# Side-chain substitutions in a minibinder against a Paenibacillus HEAT repeat protein

The target was a HEAT repeat domain-containing protein from Paenibacillus.

Target sequence: MYKELDTLLTDFQDADNYWYDVGCLTAEKLIKMFKQEDWNKFSDDLLTKSLGWQKRLAYCLGDGSNLVELKILLTLASVEDADLFEVCIDSLRSFTSEENKRIIRENRFIIDKVKEVIPKTGVVSRGIFHDFLDNIDEDFLN

Starting binder sequence: SVLEELKKDPQFRAFEETVKKEKNLKRALKLAKRFAGSYKDPEKAGAVYDYFLALIKELEAKQKQ

All structures and binding effects described here were predicted by computation, and none is an experimental finding.

Step 1. Predicted affinity with arginine in place of Lys26 and glutamate in place of Lys33: severely compromised. No reliable binding pose emerged. Both positions lay in the binder's third helix, where Lys26 had formed a salt bridge with target Glu28, and Lys33 had paired with target Glu86 and Asp90. Glutamate facing those carboxylates would probably be repelled, although the substitutions were not tested separately here. The starting design remained the parent sequence.

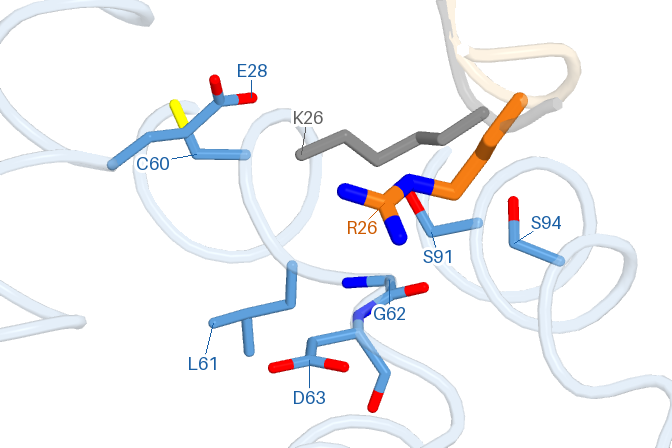
Arginine in place of Lys26, laid onto the earlier pose near target Glu28, Cys60 and Gly62, with the old side chain gray, the new one orange and target residues blue. Dashes in these pictures mark polar contacts in a single prediction; the discussion ignores those that don't recur across predictions.

Step 2. The variant with isoleucine in place of Arg27 and lysine in place of Glu60 was predicted to bind the target less well. Arg27 in the third helix had only grazed target Tyr20, and Glu60 in the fourth had grazed target Thr96. Neither replacement made a steady contact. Such marginal losses did not readily explain the decline, and the variant was set aside.

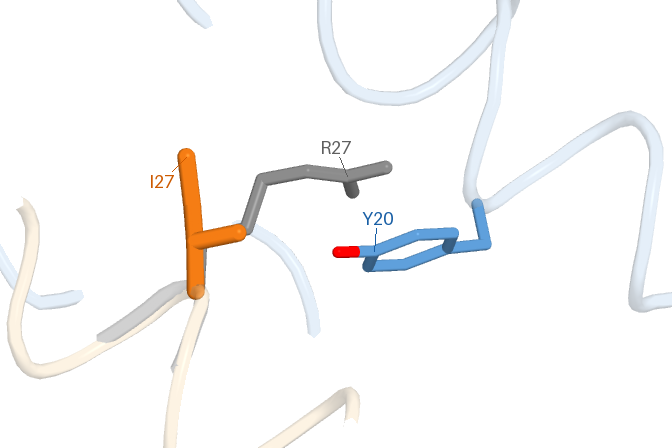
Isoleucine in place of Arg27, beside target Tyr20.

Step 3. With glycine in place of Ala45, methionine in place of Tyr49 and isoleucine in place of Lys64, the binder's predicted hold loosened greatly. No dependable pose was found, and the parent sequence stood. Of these fourth-helix residues, only Tyr49 had been substantially engaged, lying against target Val124, Gly127 and Ile128 and hydrogen-bonding to Arg93. Flexible methionine may have replaced the ring poorly, and glycine may have weakened the helix.

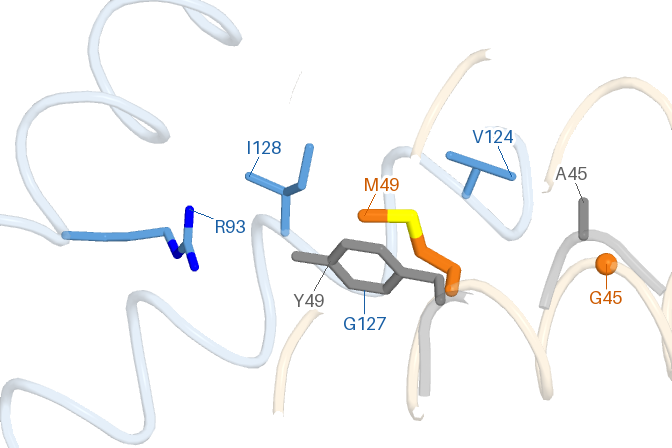
Methionine in place of Tyr49 and glycine in place of Ala45, with target Arg93, Val124, Gly127 and Ile128.

Step 4. Expected affinity with leucine in place of Lys26, isoleucine in place of Leu29 and phenylalanine in place of Arg34: greatly reduced. The variant had no credible pose and was discarded. Lys26 and Arg34 had formed salt bridges with target Glu28 and Asp21, respectively, while Leu29 had rested on target Arg93. Hydrocarbon side chains cannot pair with carboxylates, so lost charge complementarity was a likely cause, though no single substitution could be blamed.

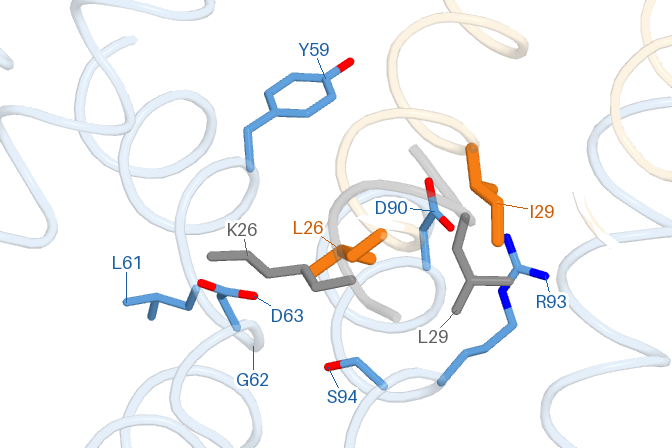
Leucine in place of Lys26 and isoleucine in place of Leu29, with target residues including Gly62, Arg93 and Ser94.

Step 5. The variant with glutamine in place of Leu29 bound less well in the prediction. Leucine had packed against target Arg93, whereas glutamine scarcely reached it, and neighboring binder Lys30 lost its packing against target Asp90. Arginine offers a nonpolar stem and flat face as well as a charge, which probably suited a hydrophobic partner better than an amide. Leucine was retained.

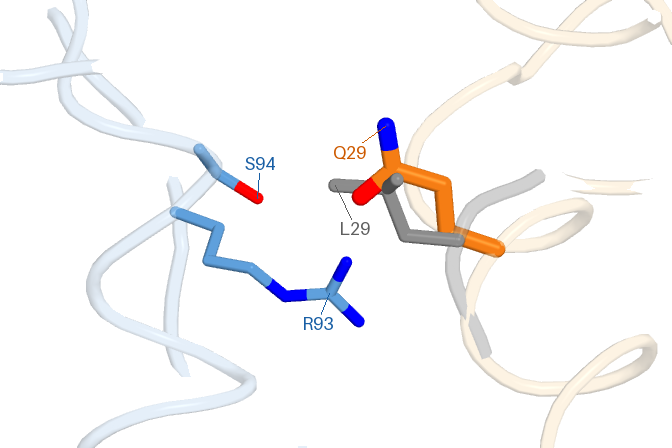
Glutamine in place of Leu29, near target Arg93 and Ser94.

Step 6. With phenylalanine in place of Tyr49, the binder's predicted hold tightened. The ring still lay against target Val124, Gly127 and Ile128, although the hydrogen bond to target Arg93 disappeared with the hydroxyl. Elsewhere, binder Leu25 gained contact with target Ser94. A polar group must shed water to enter an interface, and this hydroxyl's bond may not have repaid that cost. The variant became the parent sequence.

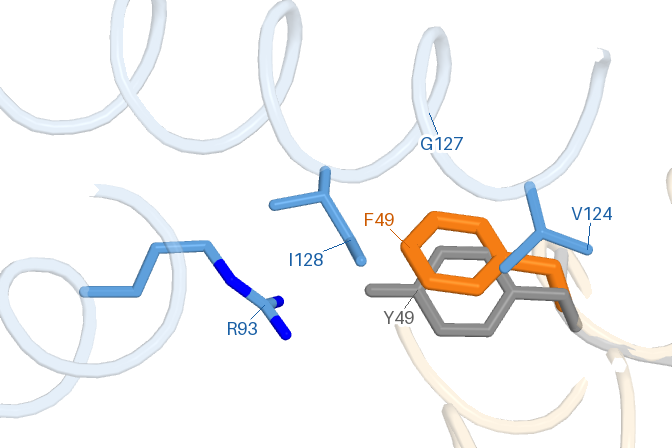
Phenylalanine in place of Tyr49, with target Arg93, Val124, Gly127 and Ile128.

Step 7. Predicted affinity with isoleucine in place of Val2: essentially unaltered. Neither residue at this first-helix position made steady contact with the target, so the extra carbon presumably had nothing to act on. The substitution was not adopted.

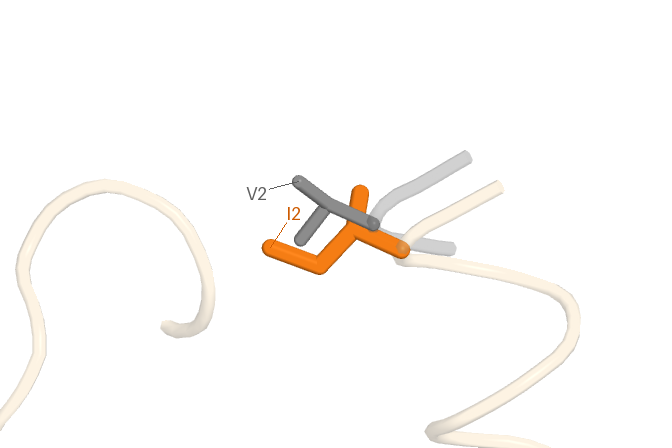
Isoleucine in place of Val2, with no target residue close enough to be drawn.

Step 8. The variant with alanine in place of Lys30, glycine in place of Ala45 and lysine in place of Glu60 was predicted to bind far worse. It yielded no reliable pose and was dropped. Lys30 had lain against target Tyr59, formed a salt bridge with Asp90 and hydrogen-bonded to Ser91, roles that a methyl group could hardly fill. Its truncation was a plausible cause, but Glu60 had also hydrogen-bonded to target Thr96 in this parent, and both accompanying substitutions had appeared in earlier setbacks.

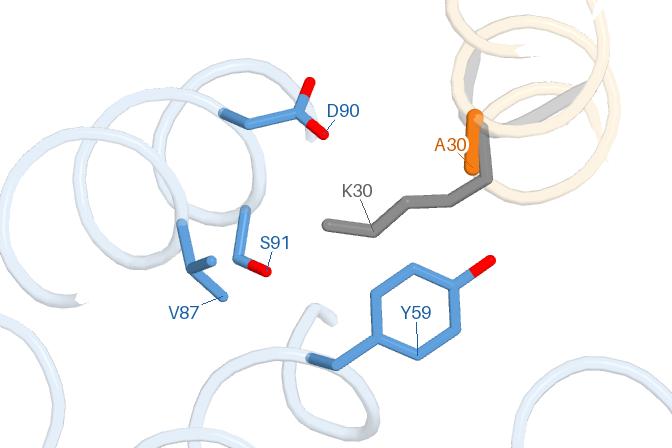
Alanine in place of Lys30, laid onto the earlier pose near target Tyr59, Val87, Asp90 and Ser91.

Step 9. Given arginine in place of Lys26, arginine in place of Lys33 and tyrosine in place of Phe49, the modelled hold loosened greatly. Arg26 preserved the salt bridge with target Glu28. Arg33 paired with target Glu86 but no longer with Asp90, and it touched Val124 as well as Ile128. Tyr49 regained its bond to target Arg93 while undoing the gain of step 6. That reversal and the altered pairing at position 33 may both have contributed. The parent sequence was kept.

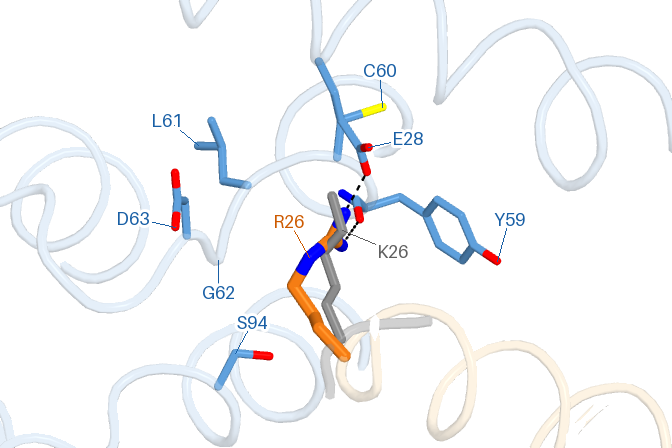
Arginine in place of Lys26, with target residues including Glu28, Tyr59, Gly62 and Ser94.

Step 10. Computed affinity with tryptophan in place of Arg34: severely compromised. No trustworthy pose remained, and arginine was kept. Arg34 had both packed against target Tyr20 and formed a salt bridge with target Asp21. An indole might stack on tyrosine, but it has no charge to offer aspartate, and its rigid bulk may have fitted poorly. This single substitution marked position 34 as sensitive.

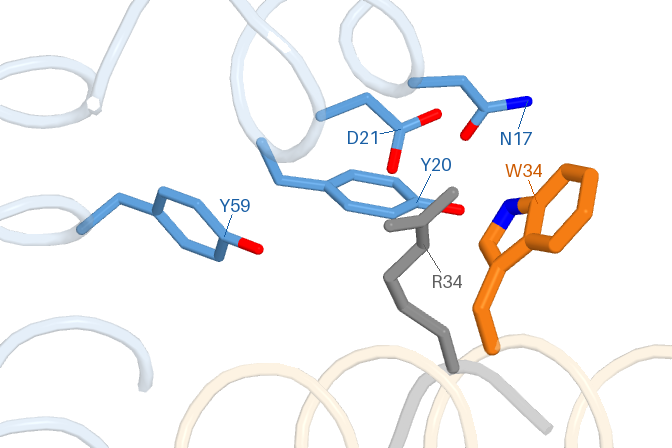
Tryptophan in place of Arg34, near target Asn17, Tyr20, Asp21 and Tyr59.

Step 11. The variant with arginine in place of Lys30 and lysine in place of Leu53 was expected to bind much worse. It lacked a convincing pose and was not carried forward. Arginine conserved the charge at position 30, but its broad tip may not have fitted among target Tyr59, Asp90 and Ser91. Leu53 in the fourth helix had touched target Asp131, and lysine there might have attracted that carboxylate while repelling nearby target Arg93. The two effects could not be separated.

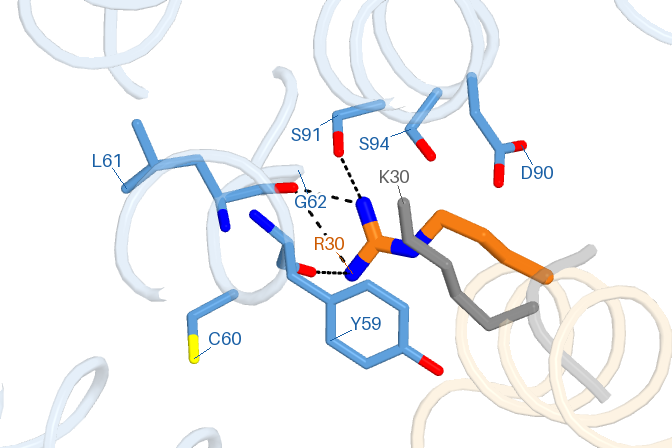
Arginine in place of Lys30, with target residues including Tyr59, Asp90 and Ser91.

Step 12. With arginine in place of Lys26 and asparagine in place of Leu53, the binder's computed hold tightened. Arg26 kept the salt bridge with target Glu28, while its backbone hydrogen bond moved from target Cys60 to Tyr59. Where leucine had merely touched target Asp131, Asn53 hydrogen-bonded to both Asp131 and Arg93. An amide can donate and accept hydrogen bonds, which plausibly suited these oppositely charged neighbors. Binder Lys30 also gained packing against target Ser91. Both substitutions entered the parent sequence.

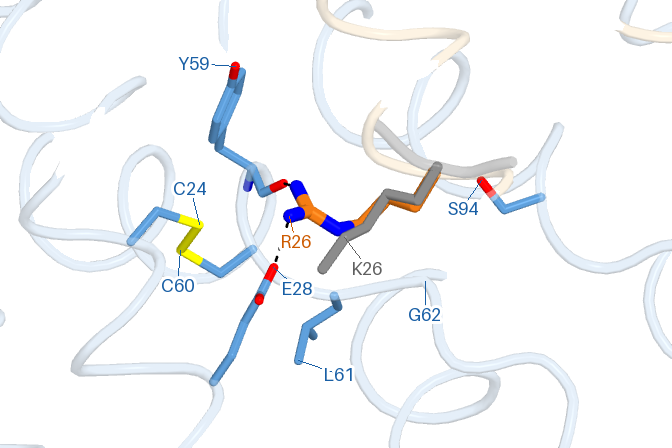
Arginine in place of Lys26, with target residues including Glu28, Tyr59, Cys60 and Gly62.

Step 13. Predicted affinity with leucine in place of Gly37, glutamate in place of Asp50 and arginine in place of Gln63: improved. Gly37 in the third helix had hardly reached target Val124, whereas leucine packed against it. In the fourth helix, Glu50 only brushed target Gly127, Arg63 made no steady contact, and Glu60 lost its bond to target Thr96. Added nonpolar contact was an attractive explanation, but leucine and glutamate also favor helices more than the residues they replaced. All three were carried forward without individual credit.

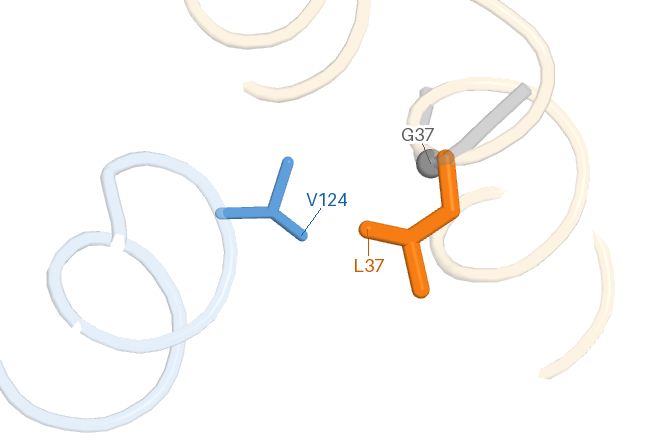
Leucine in place of Gly37, beside target Val124.

Step 14. The variant with lysine in place of Arg26 was predicted to bind about as well as its parent. Lysine retained the salt bridge with target Glu28 and the contact with Gly62, and it hydrogen-bonded to the target backbone at Cys60 instead of Tyr59. Either cation evidently served, which suggested that Asn53 had supplied the gain in step 12 and that Arg26 had not driven the losses in steps 1 and 9. Arginine remained in the parent sequence.

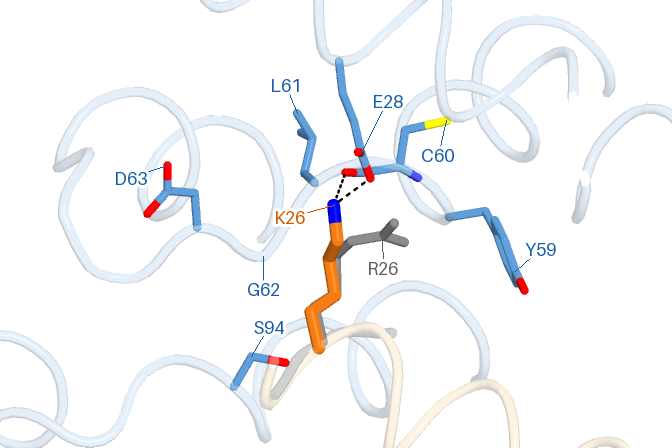
Lysine in place of Arg26, with target residues including Glu28, Tyr59, Cys60 and Gly62.

Step 15. With phenylalanine in place of Leu29, the binder's predicted hold stayed about the same. The ring rested on target Arg93, as leucine had. New contacts elsewhere, including a hydrogen bond from binder Lys30 to the backbone of target Val87, brought no clear benefit. Together with step 5, this suggested that nonpolar character mattered more here than exact shape. The parent sequence was unchanged.

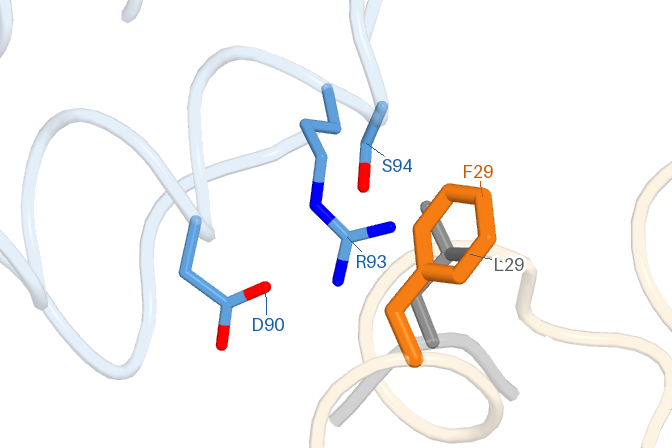
Phenylalanine in place of Leu29, near target Asp90, Arg93 and Ser94.

Step 16. Modelled affinity with proline in place of Leu25, tyrosine in place of Phe49 and phenylalanine in place of Asn53: greatly reduced. Pro25 lost leucine's contact with target Ser94. Tyr49 bonded to target Arg93 and still touched Val124, but no longer packed against Gly127 or Ile128. Phe53 lay against target Asp131 without asparagine's hydrogen bonds, and binder Lys57 lost its bond to target Asn135. These losses probably outweighed a new hydrogen bond between binder Arg34 and target Asn17, and the variant was set aside.

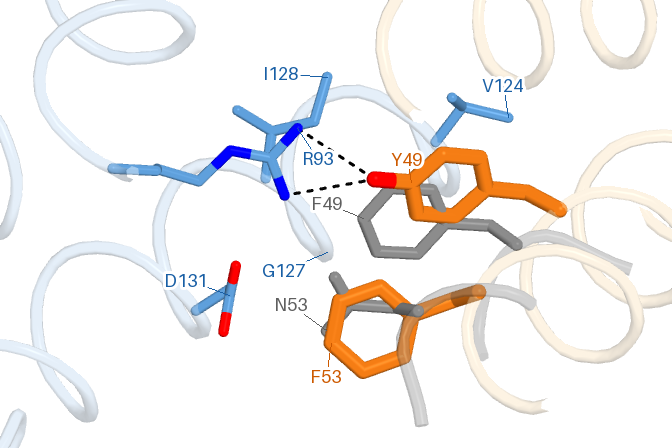
Tyrosine in place of Phe49 and phenylalanine in place of Asn53, with target Arg93, Val124, Gly127, Ile128 and Asp131.

The best design was the one reached in step 13. It differed from the start by Arg26, Leu37, Phe49, Glu50, Asn53 and Arg63, had a confidently modelled interface, and was predicted to bind far better.

Final binder sequence: SVLEELKKDPQFRAFEETVKKEKNLRRALKLAKRFALSYKDPEKAGAVFEYFNALIKELEAKRKQ

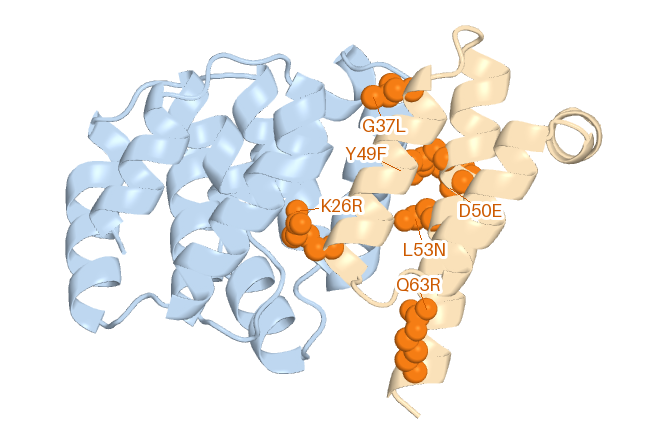
The final complex, with the target pale blue, the binder pale orange and side chains that differ from the start shown as orange spheres.

Against this target, the predictions favored positive charge along the binder's third helix: lysine or arginine at position 26 for target Glu28, Lys30 for Asp90 and Ser91, Lys33 for Glu86, and Arg34 for Asp21 and Tyr20. Nonpolar side chains suited the intervening surfaces, with leucine or phenylalanine at position 29 against target Arg93, Phe49 against Val124, Gly127 and Ile128, and probably Leu37 against Val124. Position 53 appeared to favor a small amide bridging target Arg93 and Asp131. Nearby, binder Lys57 engaged target Asp131 and Asn135, although it was never varied.

The predictions most directly disfavored glutamine at position 29, tryptophan at 34 and tyrosine rather than phenylalanine at 49. Removing or reversing the interface's positive charges, exchanging Lys30 or Lys33 for arginine, and placing glycine at 45 or lysine at 60 also accompanied predicted losses, though only in combination with other substitutions.